# Fitting a nanobody to the CBM6 domain of xylanase A

A protein surface that mixes exposed aromatic rings with acidic and amide side chains poses a double problem. A binder must cover the nonpolar patches while replacing the hydrogen bonds that nearby polar groups otherwise make with water. Our target, the carbohydrate-binding CBM6 domain of endo-1,4-beta-xylanase A from Thermoclostridium stercorarium, presents such a surface.

Target sequence: SIIEAEEYNSTNSSTLQVIGTPNNGRGIGYIENGNTVTYSNIDFGSGATGFSATVATEVNTSIQIRSDSPTGTLLGTLYVSSTGSWNTYQTVSTNISKITGVHDIVLVFSGPVNVDNFIFS

Starting nanobody (VHH): QLQLVESGGGLVQAGGSLRLSCTASGRTYVMGWFRQGPGKEREFVALIFVRSGSTYYADSVKGRFTISRDNAKNTLYLQMNSLKSEDTAVYYCAADQPKGGYSSGYDYWGKGTRVTVSS

This is the structural model for those sequences.
Amino acid sequence: SIIEAEEYNSTNSSTLQVIGTPNNGRGIGYIENGNTVTYSNIDFGSGATGFSATVATEVNTSIQIRSDSPTGTLLGTLYVSSTGSWNTYQTVSTNISKITGVHDIVLVFSGPVNVDNFIFS
Amino acid sequence: QLQLVESGGGLVQAGGSLRLSCTASGRTYVMGWFRQGPGKEREFVALIFVRSGSTYYADSVKGRFTISRDNAKNTLYLQMNSLKSEDTAVYYCAADQPKGGYSSGYDYWGKGTRVTVSS
């Protein structure tokens, strides 16, 4: 199911803020290179092999998906090309290494990107 | 309400340099430069996070333009080197204050300063 980006459990960022997104949504923004955002107790059940995020950015950037800690197993990397504006959201997807059961998930950012939500599939 | 005042635009020969300034009347969180060339849509040039100093650039200006900020003067700069005719545009300073919003994260804009690069 969809995970709302603003419902994170922890972050190392001193700049990250909850932002408004189109259609009265919310997400996260003001993200810098090296920022990490943790989502705890995600139940993958019998397994997930995909990751999609709904994002907006004016720079080319990437998001690493790691299990259990900021230095945990790298499941995959979502490469995000500029969407043309900080308010033009597109859904971008990548394959990830299969993950089952209950884990914390850490997103590790390489630059500024607004994130509305994401989903494991 | 936050006001942004740009200066430093003008006429310069290709290969030359210009430095743009933008003075903010209040506290800012992220500041950036955008530009609009003749017959084109406004495009992103560069941004800086005020607290960390981290900078990011559009691909078209990387290595030629440098964004910086003087925190004491609350002033944003854009150093433009190796200018090309395609850099001809009105340059806009933009900023957000320290809170979230619905749109681009740039709630405040200056009136612009014109840069013309002649061949």
């Amino acid at each position: 199911s969809i995970i709302e980006a603003e419902e994170y459990n922890s972050t190392n960022s001193s700049t990250l803020q909850v932002i408004g997104t189109p259609n009265n949504g919310r997400g996260i923004g003001y993200i810098e290179n090296g920022n990490t955002v943790t989502y705890s107790n995600i139940d993958f059940g019998s397994g997930a092999t995909g990751f999609s995020a709904t994002v907006a950015t004016e720079v080319n950037t990437s998001i690493q998906i790691r299990s259990d800690s900021p230095t945990g197993t790298l499941l995959g990397t979502l490469y995000v090309s500029s969407t043309g504006s900080w308010n033009t959201y597109q859904t971008v997807s990548t394959n990830i290494s299969k993950i089952t059961g209950v884990h914390d998930i850490v997103l590790v950012f390489s630059g500024p990107v607004n994130v509305d939500n994401f989903i494991f599939s | 309400q936050l006001q942004l005042v740009e200066s430093g635009g003008g006429l310069v020969q290709a290969g030359g340099s210009l430095r743009l300034s933008c003075t903010a009347s209040g506290r800012t969180y992220v500041m950036g430069w955008f530009r609009q060339g003749p017959g084109k849509e406004r495009e992103f040039v560069a941004l800086i996070f005020v607290r960390s100093g981290s900078t990011y650039y559009a691909d078209s200006v990387k290595g030629r333009f440098t964004i910086s900020r003087d925190n004491a003067k609350n002033t944003l700069y854009l150093q433009m080197n190796s200018l090309k005719s395609e850099d001809t545009a009105v340059y806009y300073c933009a900023a957000d204050q320290p809170k979230g919003g619905y749109s681009s994260g740039y709630d405040y804009w200056g009136k612009g300063t014109r840069v013309t690069v002649s061949s």

Residues are numbered sequentially along each chain, without an antibody numbering scheme. All structures and outcomes here are computational predictions about the interface, not measurements. Each mutant is built from and compared with the reference, the best design so far. At first this is the starting nanobody, which cannot be placed reliably on the target.

## 1. Positions 98 and 102

We change proline 98 to asparagine and tyrosine 102 to serine. Neither original residue has contacts we can trust. The predicted affinity roughly equals that of the reference, which stays.

Asn98 makes a backbone hydrogen bond to target Tyr30, and Ser102 pairs backbone to backbone with target Gly20. Such bonds may merely repay the cost of displacing water.

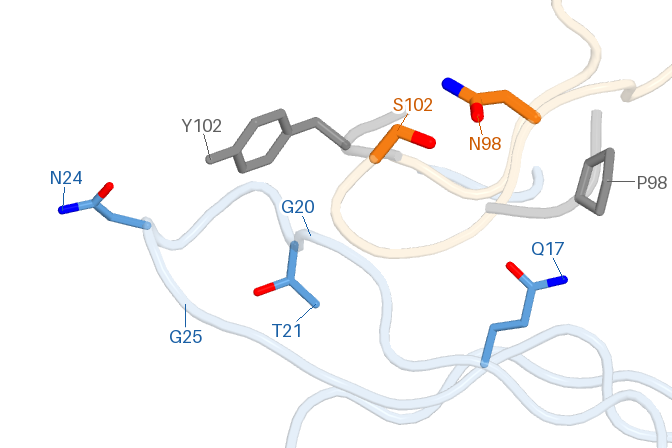
Proline 98 to asparagine and tyrosine 102 to serine near target Gln17 and Gly20, with old side chains gray, new ones orange and target residues blue. In every panel, a dashed line is a polar contact in that particular model; some don't hold up in repeat predictions, and the text doesn't count them.

## 2. Positions 49 and 104

This mutant changes phenylalanine 49 to tyrosine and serine 104 to glutamate, again without known starting contacts. The predicted effect is a probable impairment, so both edits are dropped.

No reliable binding geometry emerges to explain the result.

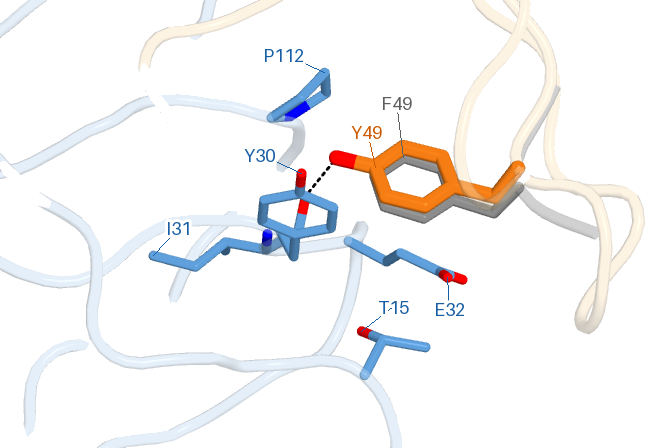
Phenylalanine 49 to tyrosine, with target Tyr30, Glu32 and Pro112.

## 3. Positions 52 and 103

Next come serine 52 to asparagine and serine 103 to asparagine, at positions whose partners are unknown. With these edits, the reference is expected to remain the better binder, and we keep it.

The mutant's placement is also uncertain, leaving the loss unexplained.

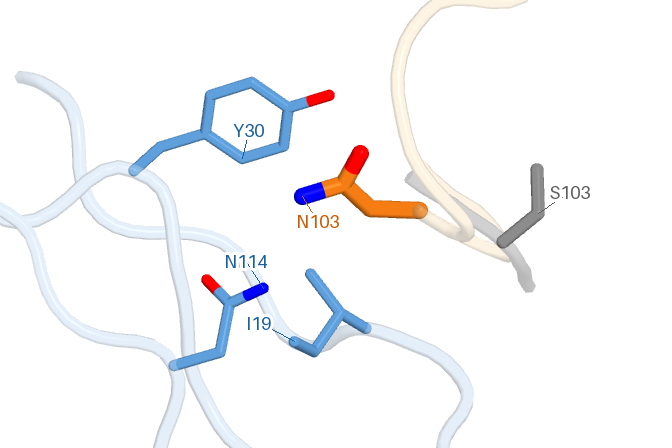
Serine 103 to asparagine near target Ile19, Tyr30 and Asn114, with the old binder overlaid on the new pose.

## 4. Positions 96 and 101

We change aspartate 96 to valine and glycine 101 to leucine, neither having established contacts. Once both are introduced, modelled binding is neither clearly tighter nor weaker, and the reference stays.

These added hydrophobic groups do not settle the nanobody into a definite orientation.

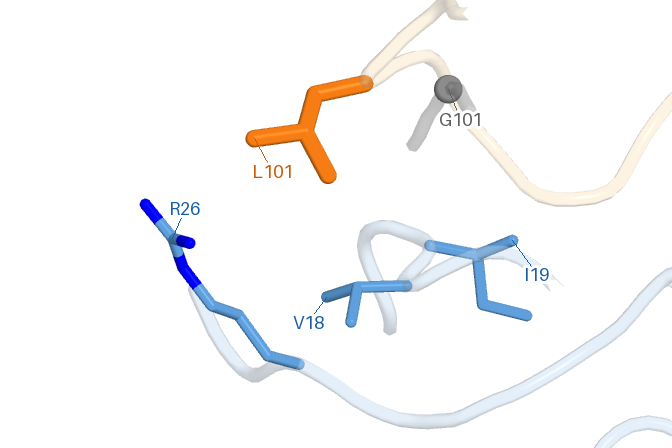
Glycine 101 to leucine near target Val18, Ile19 and Arg26, with the old binder overlaid on the new pose.

## 5. Positions 98 and 104

Still without dependable contacts, we change proline 98 to glycine and serine 104 to isoleucine. The predicted affinity far exceeds that of the reference, and both edits are carried forward.

Ile104 rests against target Trp86, while Gly98 only grazes target Gln17 and Tyr30. Isoleucine plausibly shields the indole ring from water, and glycine may free the loop from proline's constraint. Neither edit can be credited alone.

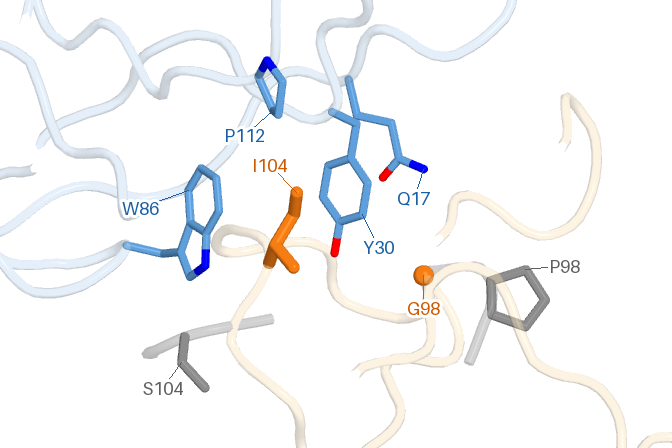
Proline 98 to glycine and serine 104 to isoleucine near target Gln17, Tyr30 and Trp86, with the old binder overlaid on the new pose.

## 6. Positions 56 and 101

The edits are tyrosine 56 to methionine and glycine 101 to tyrosine. Tyr56 hydrogen-bonds to the backbone of target Asn33 and lies against target Gly111 and Pro112. Gly101 brushes target Gln17 through Gly20. The prediction is a large impairment, so the reference stays.

The mutant loses its defined placement. Methionine offers neither tyrosine's flat ring nor its hydroxyl, a plausible cause, although the other edit may contribute.

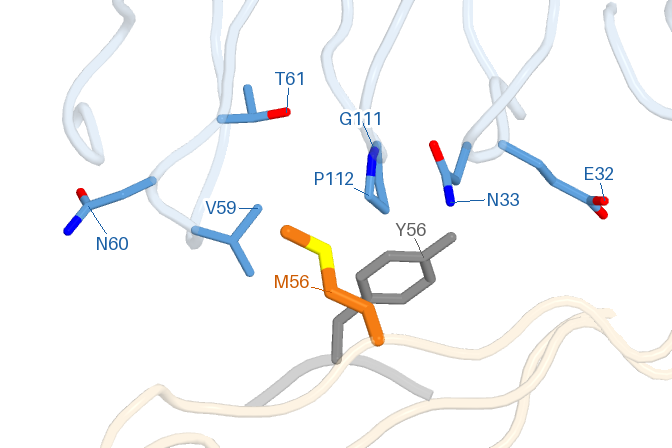
Tyrosine 56 to methionine, with target Asn33, Gly111 and Pro112.

## 7. Positions 49 and 104

We change phenylalanine 49 to isoleucine and isoleucine 104 to aspartate. Phe49 contacts target Tyr30, Glu32 and Pro112, while Ile104 covers target Trp86. The reference is predicted to be the far better binder and is retained.

New contacts cannot be assigned. Burying a carboxylate against tryptophan is probably costly, consistent with the glutamate in mutant 2, but both mutants also alter Phe49.

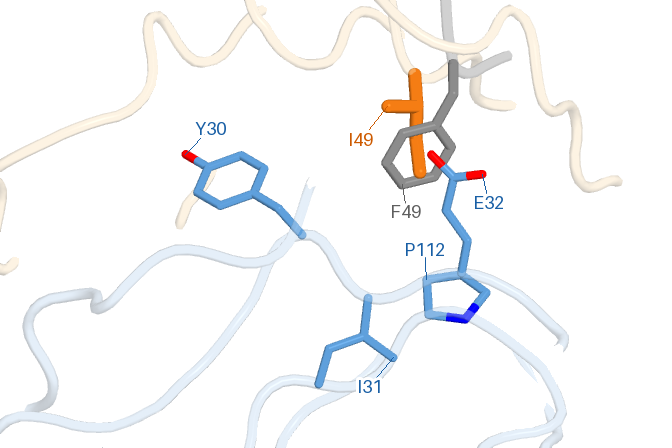
Phenylalanine 49 to isoleucine, with target Tyr30, Glu32 and Pro112.

## 8. Positions 51 and 104

Here we change arginine 51 to threonine and isoleucine 104 to tyrosine. Arg51 skims target Ser14, and Ile104 sits on target Trp86. With both edits introduced, computed binding is about as tight as before, so neither is kept.

Thr51 has no stable partner. Tyr104 leans on target Asn87 and makes a backbone hydrogen bond to it. Binder Gly101 and Tyr102 gain backbone bonds to target Gln17 and Tyr30, respectively, while Phe49 leaves target Pro112. Gains and losses appear to cancel.

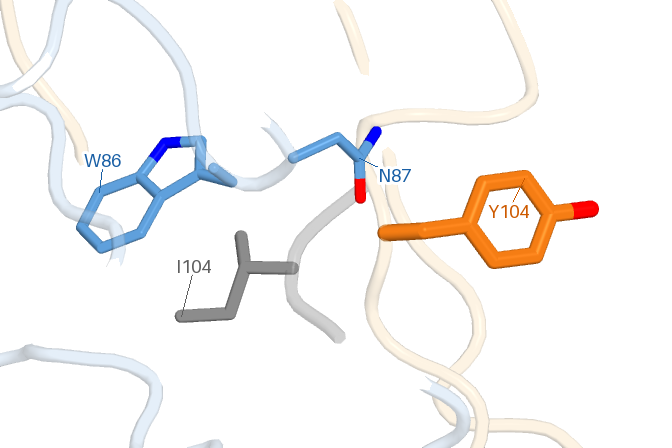
Isoleucine 104 to tyrosine near target Trp86 and Asn87, with the old binder overlaid on the new pose.

## 9. Positions 47 and 106

This mutant changes leucine 47 to tryptophan and tyrosine 106 to valine. Both original residues press against target Trp86. The predicted affinity trails far behind that of the reference, and we discard the pair.

No trustworthy arrangement remains. Enlarging one neighbor of target Trp86 while shrinking another may spoil the fit around its ring.

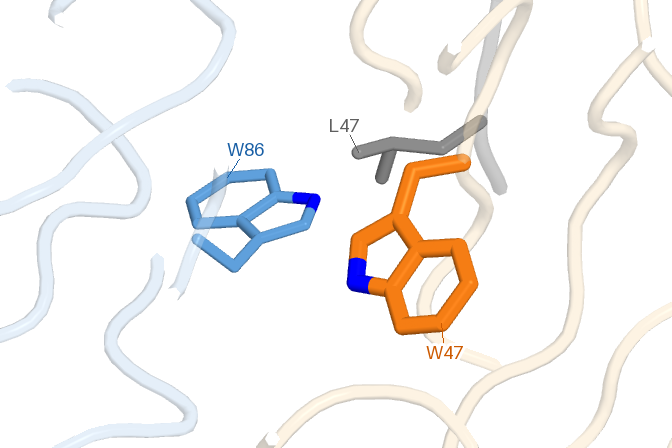
Leucine 47 to tryptophan, with target Trp86.

## 10. Positions 56 and 101

We change tyrosine 56 to asparagine and glycine 101 to valine. Tyr56 bridges target Asn33, Gly111 and Pro112, while Gly101 lightly meets target Gln17 through Gly20. The expected effect is a severe impairment, and the reference stands.

Placement again becomes unreliable. Losing Tyr56 is the suspect shared with mutant 6, though both also replace Gly101.

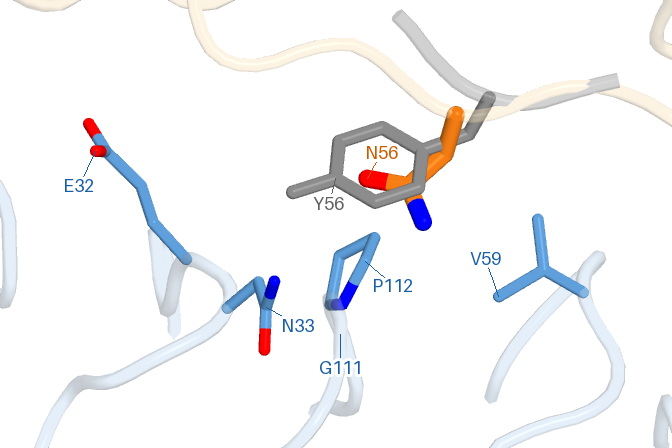
Tyrosine 56 to asparagine, with target Asn33, Gly111 and Pro112.

## 11. Positions 101 and 103

The edits are glycine 101 to phenylalanine and serine 103 to glycine. Gly101 has only glancing contact with target Gln17 through Gly20, as does Ser103 with target Ile19, Tyr30, Trp86 and Asn114. The mutant is predicted to outperform the reference by a wide margin and replaces it.

Phe101 lies against target Gly20 and Arg26 and pairs backbones with that glycine. Gly103 and Gly100 make backbone hydrogen bonds to target Tyr30. Binder Tyr29 switches its hydrogen bond from target Thr15 to Glu32, while binder Val30 and Leu47 lose packing against target Tyr30 and Trp86, respectively. Having no side chain, target Gly20 probably leaves room for a ring, and the new glycine may let the loop approach more closely.

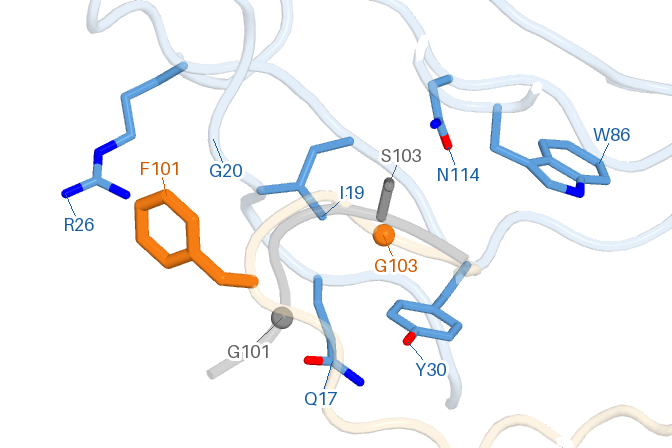
Glycine 101 to phenylalanine and serine 103 to glycine, with target Gly20, Arg26 and Tyr30.

## 12. Positions 51 and 102

We change arginine 51 to lysine and tyrosine 102 to phenylalanine. Arg51 now lacks a lasting contact, and Tyr102 rests on target Gly20. The edited binder is modelled as neither appreciably tighter nor weaker, so the reference stays.

Lys51 grazes target Ser14, Phe102 keeps the contact with target Gly20, and Leu47 returns to target Trp86. The hydroxyl at binder position 102 seems dispensable.

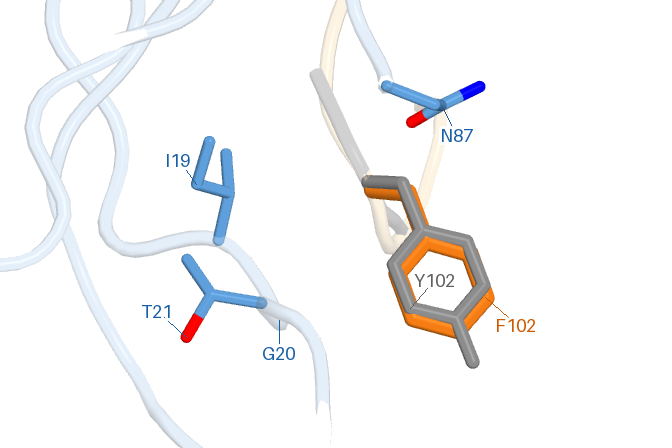
Tyrosine 102 to phenylalanine, with target Ile19, Gly20 and Thr21.

## 13. Positions 102 and 107

Now tyrosine 102 to phenylalanine accompanies aspartate 107 to glutamate. Tyr102 touches target Gly20, whereas Asp107 has no persistent target partner. Predicted affinity about matches that of the reference, and neither edit is adopted.

Phe102 preserves the packing and Glu107 remains unengaged, which likely explains why little changes.

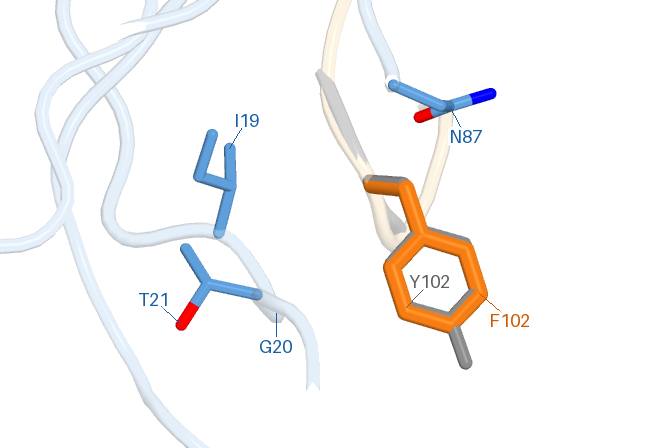
Tyrosine 102 to phenylalanine, with target Gly20, Thr21 and Asn87.

## 14. Positions 29 and 102

We combine tyrosine 29 to proline with tyrosine 102 to phenylalanine. Tyr29 lies against target Thr15 and Tyr30 and hydrogen-bonds to target Glu32. Tyr102 covers target Gly20. The prediction is a large improvement, and both edits enter the reference.

Pro29 makes no lasting target contact, and Phe102 stays on target Gly20. However, binder Val30 now packs against target Tyr30, and Phe49 against target Thr15 and Tyr30. Since both earlier Phe102 mutants are neutral, proline is the likelier cause, perhaps by reshaping its loop or vacating space for these neighbors.

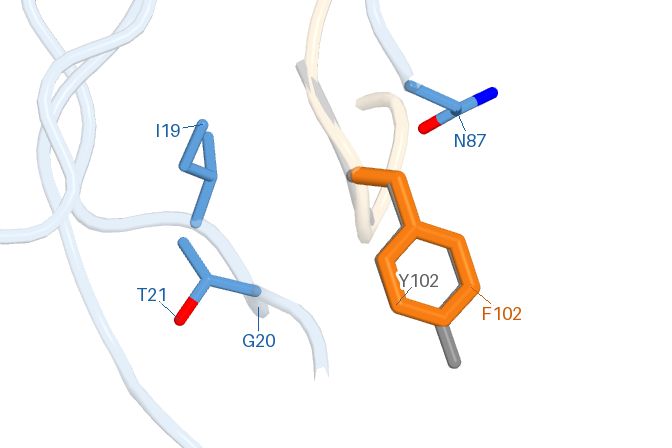
Tyrosine 102 to phenylalanine, with target Ile19, Gly20 and Asn87.

## 15. Positions 99 and 100

We change lysine 99 to tryptophan and glycine 100 to phenylalanine. Both original residues make backbone hydrogen bonds to target Tyr30. The reference is expected to remain by far the better binder, and we keep it.

Both bonds disappear: Trp99 finds no steady partner, and Phe100 only brushes target Tyr30. Binder Leu47, Tyr56 and Phe101 gain packing against target Trp86, Val59 and Ile19, respectively, but Phe49 leaves target Thr15 and Phe102 leaves target Gly20. The bulky rings probably distort a loop that binds through its backbone.

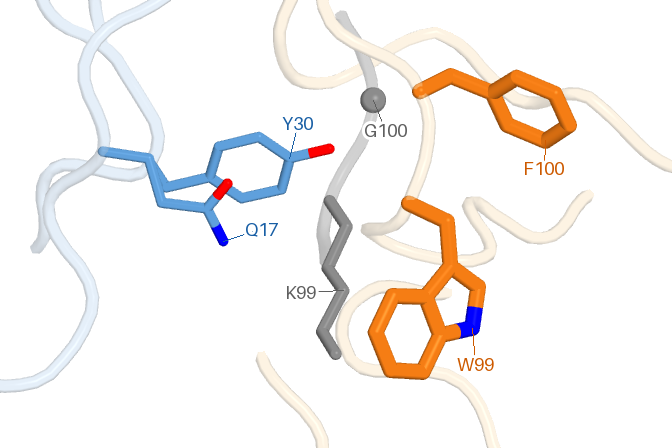
Lysine 99 to tryptophan and glycine 100 to phenylalanine, with target Gln17 and Tyr30.

## What this target wants

The best design is mutant 14, which carries Pro29, Gly98, Phe101, Phe102, Gly103 and Ile104. Its interface is confidently modelled, and its predicted binding is far better than the starting nanobody's.

Final sequence: QLQLVESGGGLVQAGGSLRLSCTASGRTPVMGWFRQGPGKEREFVALIFVRSGSTYYADSVKGRFTISRDNAKNTLYLQMNSLKSEDTAVYYCAADQGKGFFGIGYDYWGKGTRVTVSS

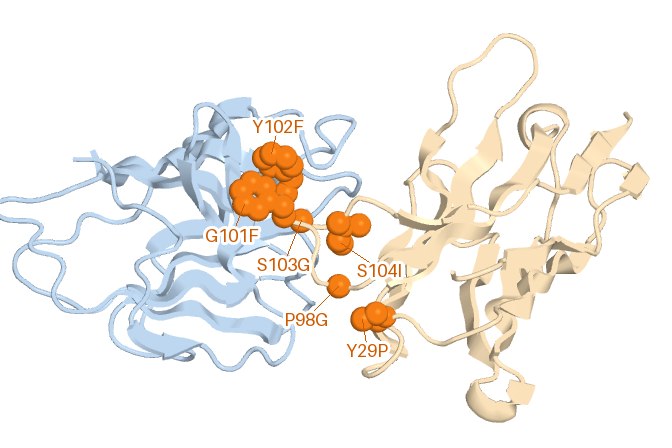
The final complex, with the target pale blue, the binder pale orange and side chains that differ from the start as orange spheres.

The predictions favor surrounding target Tyr30. Binder Val30, Phe49 and Ile104 supply nonpolar packing, Asp96 a hydrogen bond, and Lys99, Gly100 and Gly103 backbone bonds. Ile104 also covers target Trp86. Aromatic rings at binder positions 101 and 102 suit target Gly20, and Tyr56 offers a ring to target Pro112 and a hydrogen bond to target Asn33.

Around this core, binder Phe34 and Phe44 meet target Glu58, and Leu47 meets target Pro112. Binder Ser52 and Ser54 hydrogen-bond to target Glu32, and Asp59 to target Asn60.

Because the edits come in pairs, the cautions are inferences. In the binder, the predictions favor keeping Phe49, Ser52, Tyr56 and Tyr106, with proline at 29 and glycines at 98 and 103. They argue against acidic side chains at 104 and bulky rings at 47, 99 and 100.